# Fitting a minibinder to a Peptoniphilaceae DNA repair methyltransferase

How does a small helical protein hold on to a surface where alanine, proline and other nonpolar residues sit among charged side chains and exposed backbone? It has to cover the nonpolar parts without stranding polar groups away from water. That was the problem at this site on the methylated-DNA--[protein]-cysteine S-methyltransferase from Peptoniphilaceae. No experiments stand behind what follows: both the structures and the binding outcomes were computed.

Target sequence: MKTKNETIYVAYIDTPLGVIKIEATDRLILSLTFASEAGPSNPNDLCEEATQALRAYFSGKRKTFDLPLKEASSAFAKKVYAETKKIPFGERRCYGEIARAVGSPGAARAVGVALSKNPHIIAVPCHRVVYKDGSVGHYAGGDEKKRALLAFERGVS

Starting 78-residue minibinder: SDDEERLRGQIEFYRLVFRIRFEALKRRTRRRARARGEDDSDAAVRAEARRQLRAFRRRLKRELPHLDVIERRYRAFQ

In silico complex, binder last:
Amino acid sequence: MKTKNETIYVAYIDTPLGVIKIEATDRLILSLTFASEAGPSNPNDLCEEATQALRAYFSGKRKTFDLPLKEASSAFAKKVYAETKKIPFGERRCYGEIARAVGSPGAARAVGVALSKNPHIIAVPCHRVVYKDGSVGHYAGGDEKKRALLAFERGVS
Amino acid sequence: SDDEERLRGQIEFYRLVFRIRFEALKRRTRRRARARGEDDSDAAVRAEARRQLRAFRRRLKRELPHLDVIERRYRAFQ
Repeated sequence: MKTKNETIYVAYIDTPLGVIKIEATDRLILSLTFASEAGPSNPNDLCEEATQALRAYFSGKRKTFDLPLKEASSAFAKKVYAETKKIPFGERRCYGEIARAVGSPGAARAVGVALSKNPHIIAVPCHRVVYKDGSVGHYAGGDEKKRALLAFERGVS
Repeated sequence: SDDEERLRGQIEFYRLVFRIRFEALKRRTRRRARARGEDDSDAAVRAEARRQLRAFRRRLKRELPHLDVIERRYRAFQ
């Protein structure tokens, strides 16, 4: 579906790892991305829902997200994000495991590319996908944020 | 033990949060100083970023009241 002139609502939330920008329409979360600083905001109810979900996540009270996320345009990316969302809080998968789960064994590099373009950080938990040797790969906002999210999830009781 | 692994995760998260915030505070401070024609030397930027980091730490301790316990346990581990 193409939306013309649909209003885009914006919110910013300060988290331990920095500011997250939320962009939404009336129906869908378009993006959750790290920002260098907060900017002008005009939130709607969906922005407020995403804000509260992120607050609950960083307080350790929420381990899963139930937000209406805008789907990826690529069929491959859709599959990668869907499999990534299945990884439980505090667990990890390697890129090859995701590639096999989407029916494309040997596509680990392409999985990494799709995850590097993840428009919904944390809600699509690409930080839980790592190399087989345990080292972290690319992450939006830098490798240290990925390590921090993994450490956070290990530390939540 | 599971308790030790949780504590190590908590400590690592805490260390990374402050490292990440300090670097972000330095970048923001330098941008503001340049925009205002103020001292943007590394020393001035670090000093201001450290002041802001201390304020952030105080806010974080209010929101995570067990933080002092985590810090004491971390020091005991060293």

Each trial was compared with the baseline, meaning the best design up to that point. All mutations were in the binder, and I label the target's residues as such.

## The middle of helix 1

Trial 1 was F13M/L16A, and following it the binder was predicted to bind far less tightly. F13 had rested against target P16, L17, A148, A151 and F152, spanning a loop and a helix, while L16 had covered target R147 and A148. The variant could not be placed reliably. Losing the ring and shortening the leucine plausibly removed too much nonpolar surface.

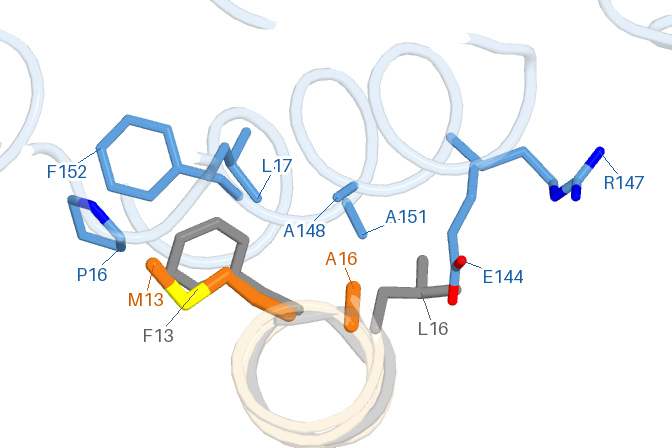
F13M/L16A near target P16, L17, R147, A148, A151 and F152, with old side chains gray, new ones orange and target residues blue. Here and below, any dashes link polar atoms that lie close in one sampled model; the text counts only contacts that most of the models share.

Trial 2, L16F/R21M, was a large predicted loss for binding, with no dependable bound structure. R21 had formed a salt bridge with target D14 and a hydrogen bond to the backbone of target T15. Methionine could supply neither, and phenylalanine may also have fitted poorly in the leucine's place.

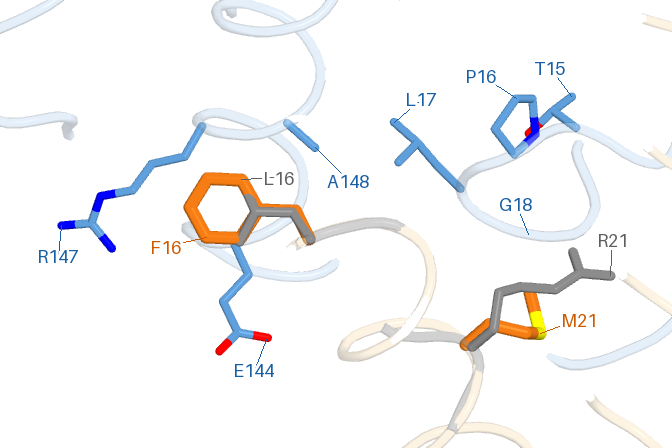
L16F/R21M beside target T15, P16, E144, R147 and A148.

In trial 3, the binder bearing I20W/R21N was modelled as sticking far worse than the baseline. I20 had lain against target E144 and K145, whereas tryptophan met target L17, G18 and K145. N21 hydrogen-bonded to the backbone of target P16, but the bridge to target D14 disappeared, as did the one from binder R31 to target E37. New packing by binder F56, L60 and L64 on target P16 apparently did not compensate.

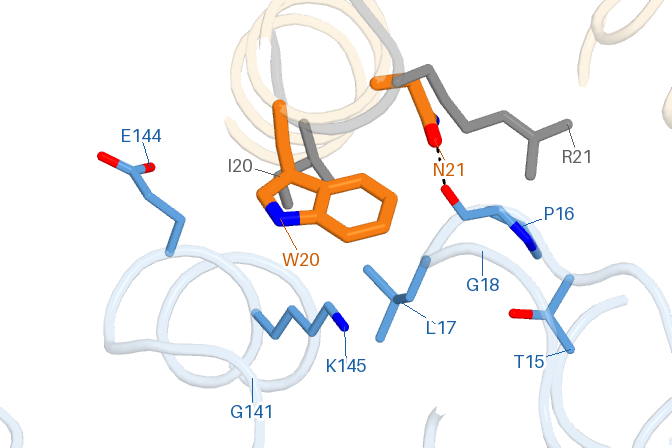
I20W/R21N with target T15, P16, L17, G18, E144 and K145.

## The start of helix 1

Trial 4, E5Q/G9S, behaved in the predictions as a binder about equivalent to the baseline. Position 5 only grazed target R154 before and after. Serine leaned on target A151 and R154, which glycine had scarcely reached, but the added contact brought no clear benefit.

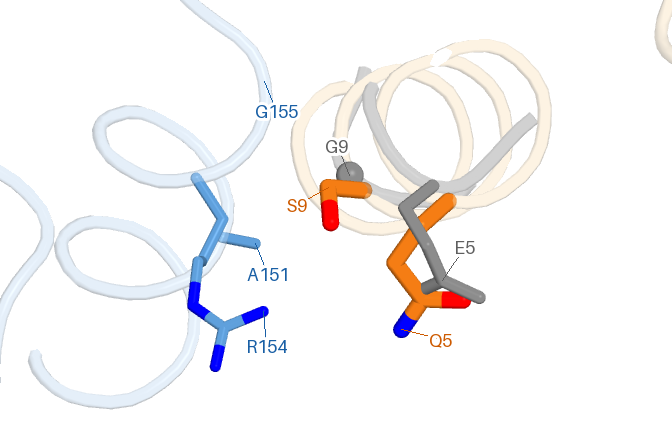
E5Q/G9S near target A151, R154 and G155.

In trial 5, the computed binding of R8T/G9Y was judged roughly equivalent too. T8 gave up a marginal contact with target R154, while Y9 lay against target A151 and R154 and hydrogen-bonded to the latter. Binder L60 and L64 gained packing around target P16, and binder R6 left target S157. Position 9 seemed to have room for a large ring.

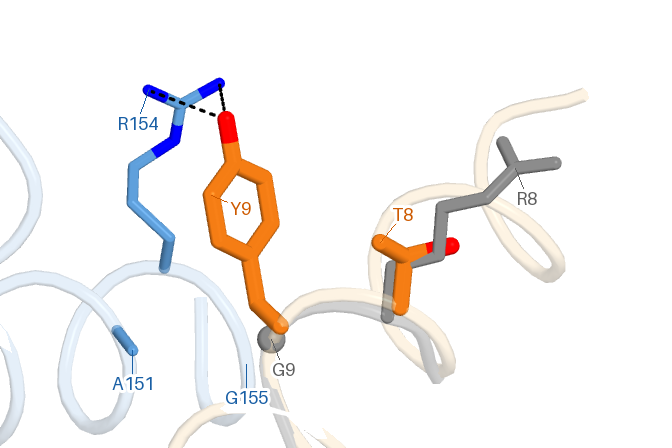
R8T/G9Y beside target A151, R154 and G155.

## The face opposite the target's alanines

The thing to know about trial 6, L16K/R21I, is that it greatly weakened the predicted interaction. No trustworthy placement emerged. Judging from the old contacts, lysine put a positive charge beside target R147, and isoleucine deprived target D14 of its partner.

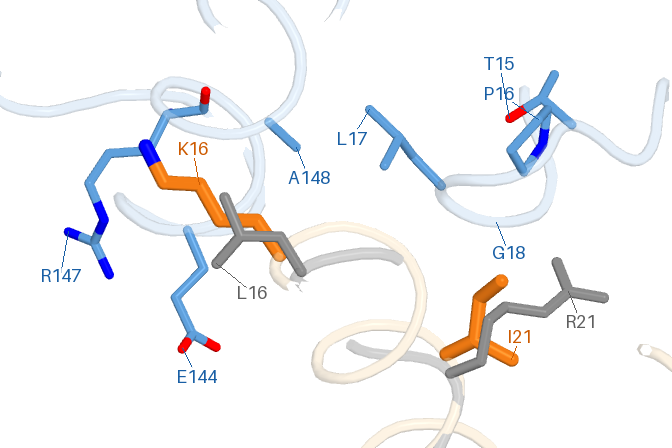
L16K/R21I laid onto the earlier design's pose, near target T15, P16, R147 and A148.

After F13K/L16R in trial 7, the binder was expected to hold far less tightly, and its position on the target was uncertain. Both nonpolar side chains had become cations. Burying them against target A148 and its neighbours would probably have been costly, with repulsion from target R147 a further risk.

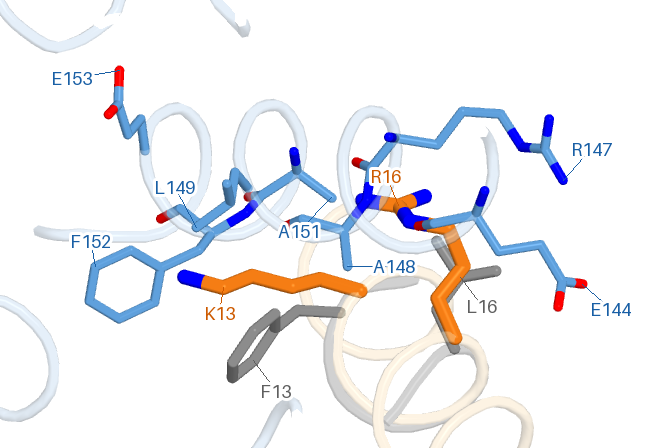
F13K/L16R superimposed on the earlier pose, with target E144, R147, A148, A151 and F152.

I read trial 8, E5F/F13L, as a large loss for modelled binding. Again there was no reliable complex to inspect. E5 had hardly reached target R154, so F13L was the likelier culprit. Leucine preserved hydrophobicity, which suggested that the size or flat shape of the ring mattered as well.

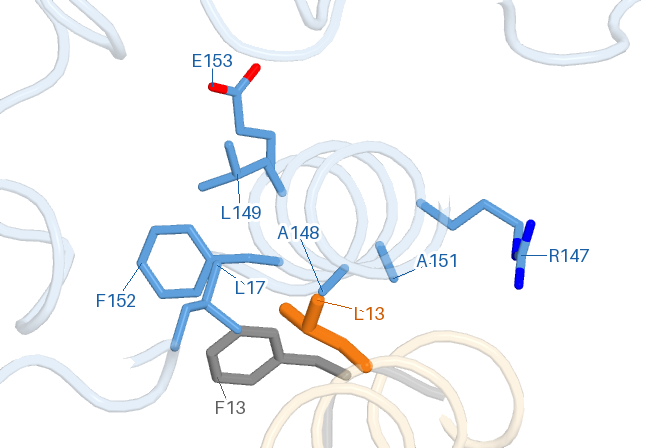
F13L laid onto the earlier pose among target L17, A148, A151 and F152.

With E12M/L16N in trial 9, the binder was predicted to stick far worse. M12 only brushed target A151, where glutamate had packed, and binder R6 lost target S157. N16 kept target A148 but no longer reached target R147, so a short polar amide looked like a poor substitute for leucine.

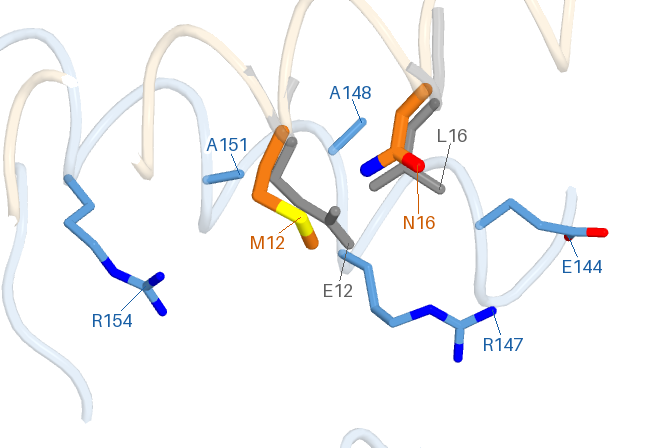
E12M/L16N facing target E144, R147, A148, A151 and R154.

## Helix 1 and the binder's loop

Trial 10, F13Y/L64F, behaved computationally as an improved binder. Y13 retained target A148, A151 and F152 but gave up target P16 and L17. In the binder's loop, L64 had made no consistent contact, whereas F64 settled against target T15, P16, R55 and F58. Binder L60 also reached target P16, R21 met target G18, and H66 hydrogen-bonded to the backbone of target F58. The broader footprint may explain the gain, although neither mutation was tested alone. Both were carried forward as the new baseline.

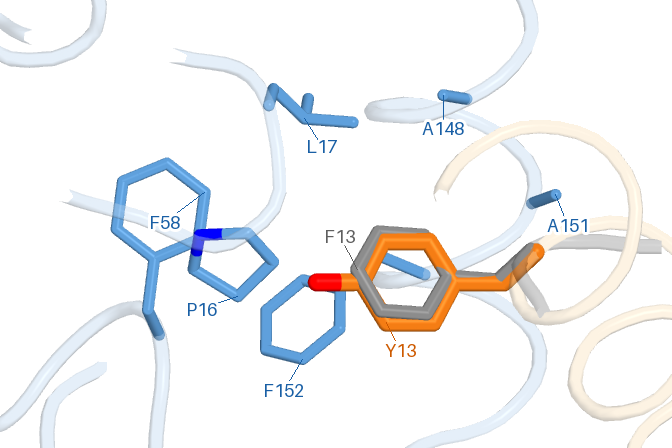
F13Y among target P16, L17, F58, A148, A151 and F152.

Against that baseline, the predicted binding of E12Q/Y13M in trial 11 was far worse. Q12 lost target A151, while M13 held target A151 and F152 but missed target A148. Binder R6 and R21 also lost packing, and a new bridge from binder R59 to target D14 did not rescue the variant. Every nonaromatic replacement at position 13 had accompanied a large loss, though always with a second mutation.

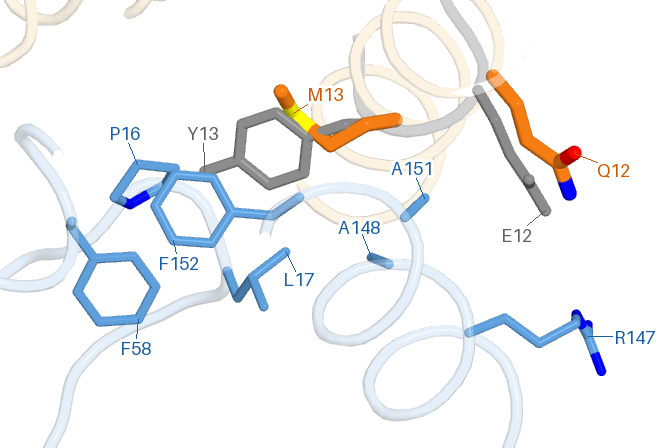
E12Q/Y13M near target P16, R147, A148, A151 and F152.

## The polar rim and the target's C-terminus

Trial 12, R6Q/R19K, left the modelled interaction essentially alone. Q6 stayed against target G155 while losing target S157. K19 preserved the salt bridge with target E144, suggesting that either positive side chain could serve there.

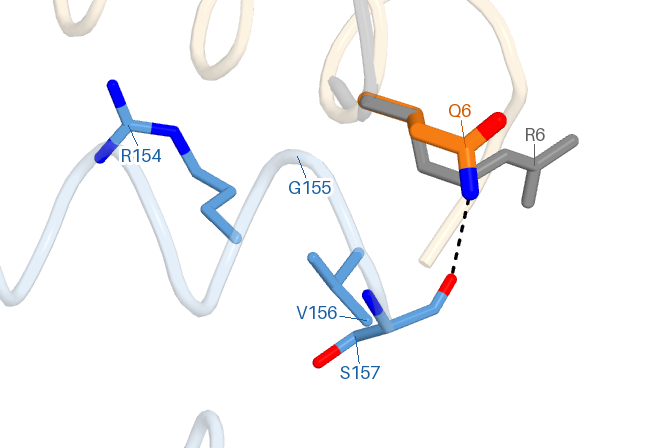
R6Q beside target R154, G155, V156 and S157.

Following R6Q/R31L in trial 13, the binder was expected to bind about as tightly as the baseline. This time Q6 hydrogen-bonded to the backbone of target G155. L31 gave up the bridge to target E37, which therefore appeared dispensable, unless the new hydrogen bond offset its loss.

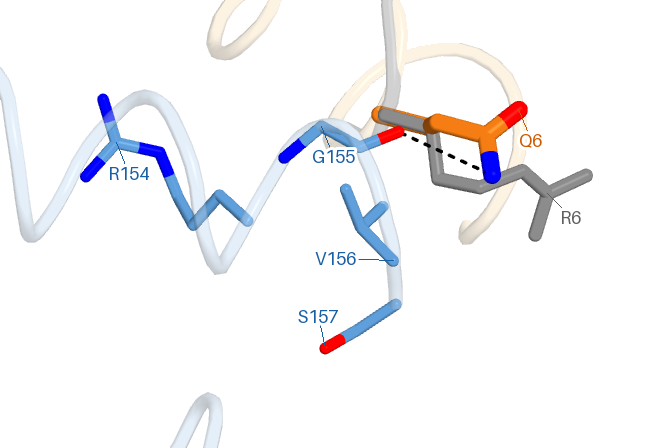
R6Q with the target segment from R154 to S157.

Trial 14, Q10K/R19K, amounted to a loss for predicted binding. K10 still touched target G155 but lacked glutamine's hydrogen bond to its backbone. K19 again bridged to target E144, while binder R21 and H66 lost packing on target G18 and S59, respectively. Since R19K had been tolerated in trial 12, I suspected Q10K.

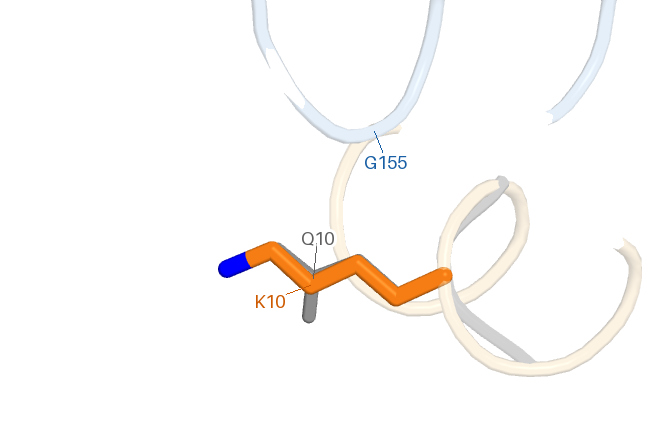
Q10K next to target G155.

In trial 15, the binder bearing G9A/E71D was predicted to stick better than the baseline. A9 nestled against target A151 and R154, while position 71, in helix 3, made no lasting contact in either form. Binder R59 and F64 gained target D14 and H66 gained target V156, although packing on target G18 and R55 and between binder L60 and target P16 was lost.

Serine and tyrosine had reached the same residues from position 9 without a gain, on the earlier baseline, so that contact alone did not explain the result. Alanine's strong preference for helices may have helped, and E71D could not be excluded. Both mutations joined the baseline.

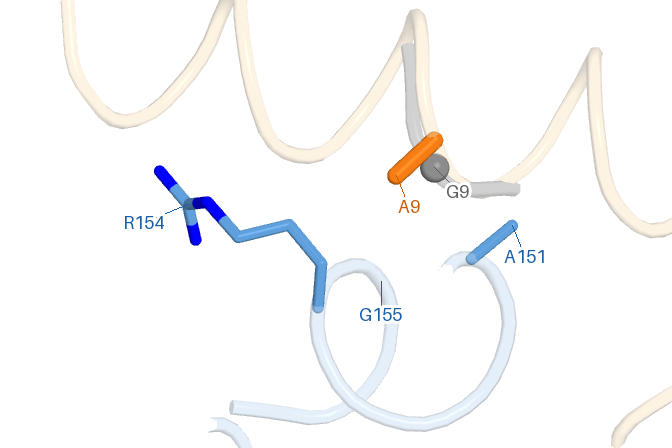
G9A facing target A151, R154 and G155.

## Around the target's loops

Trial 16, R28Q/R73K, behaved in the model much like the baseline. R28 had rested on target E37, and Q28 instead hydrogen-bonded to the backbone of target S36, apparently an even trade. Position 73 had no persistent target contact with either side chain.

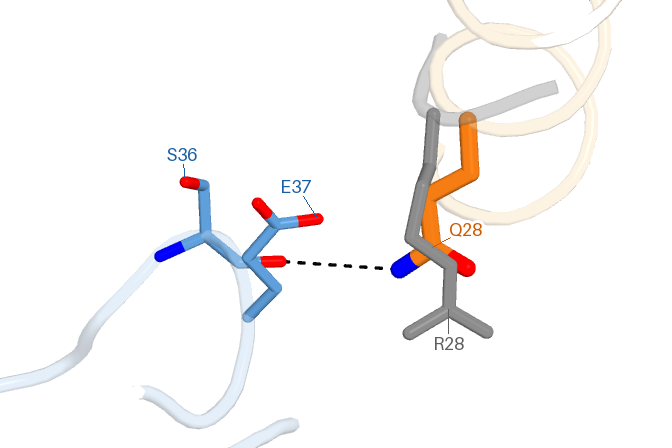
R28Q near target S36 and E37.

In trial 17, the computed binding of V17F/F56R was judged worse. F17 touched target P16 as valine had, but R56, in helix 2, abandoned that proline and only skimmed target D14. Binder R31 and R32 lost their bridges to target E37, while binder E63 gained one to target R55. Such scattered changes suggested that the binder had shifted.

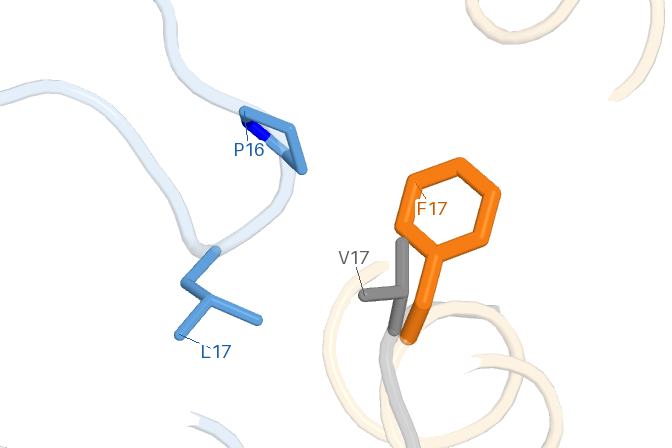
V17F beside target P16 and L17.

Trial 18, F56R/H66P, left the predicted interaction about where it was. R56 again lost target P16. P66 kept target S59 and F152 but not V156, and binder F64 moved from target D14 to target R55 and F58. F56R was thus tolerable in this pairing, which cast suspicion on V17F in the previous trial.

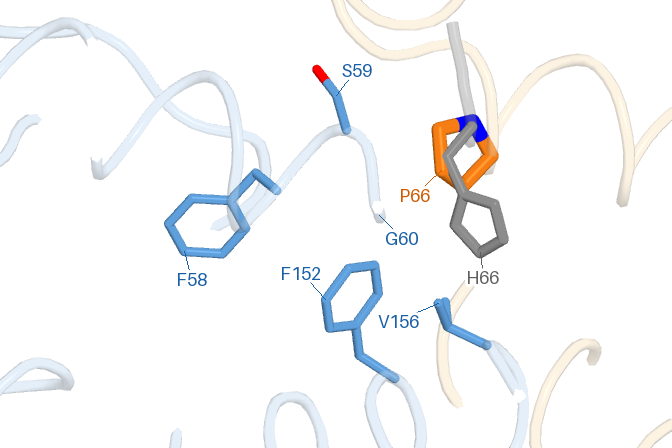
H66P among target F58, S59, G60, F152 and V156.

Following Q10S/V17F in trial 19, the binder was predicted to bind less tightly. The shorter S10 lost the hydrogen bond to the backbone of target G155. F17 spread across target P16, L17, A148 and F152, while binder Y13 lost target A148 and picked up target V156. The rings may have competed for space, but either mutation could have caused the decline.

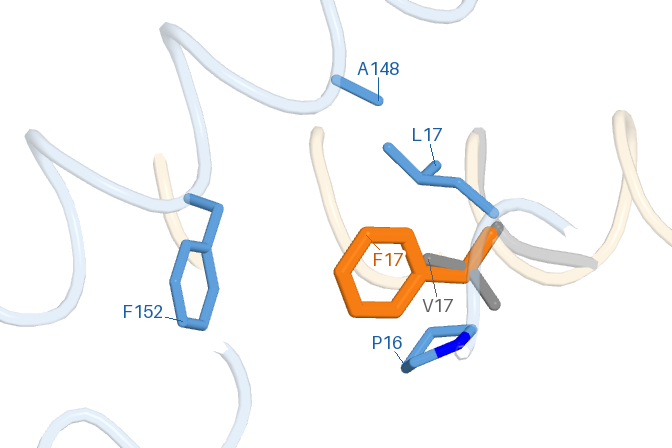
V17F with target P16, L17, A148 and F152.

## The whole interface

The best design came from trial 15 and carried G9A/F13Y/L64F/E71D. It was predicted to bind better than the start, and its interface was modelled with confidence.

Final sequence: SDDEERLRAQIEYYRLVFRIRFEALKRRTRRRARARGEDDSDAAVRAEARRQLRAFRRRLKREFPHLDVIDRRYRAFQ

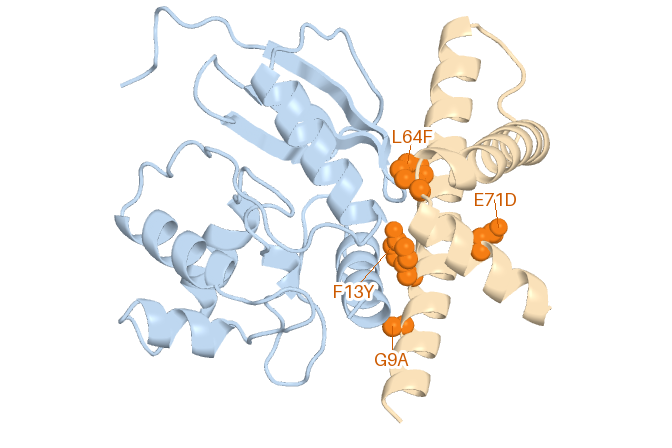
The final complex, with the target pale blue, the binder pale orange and side chains that differ from the start as orange spheres.

Because the mutations came in pairs, the preferences of single positions remain inferences. The predictions favored a nonpolar stripe along binder helix 1: an aromatic ring at 13 over target A148, A151 and F152, leucine at 16, and compact aliphatic residues at 17 and 20. The best design added alanine at 9 and a loop phenylalanine at 64 beside target P16.

Around that core, they favored glutamine at 10 for the backbone of target G155, arginine at 21 for target D14 and T15, and either arginine or lysine at 19 for target E144. Binder positions 6, 28, 31 and 66 were more forgiving. The changes to avoid were removing the ring at 13, replacing the leucine at 16, putting bulky aromatics at 17 or 20, and giving up the polar contacts at 10 and 21.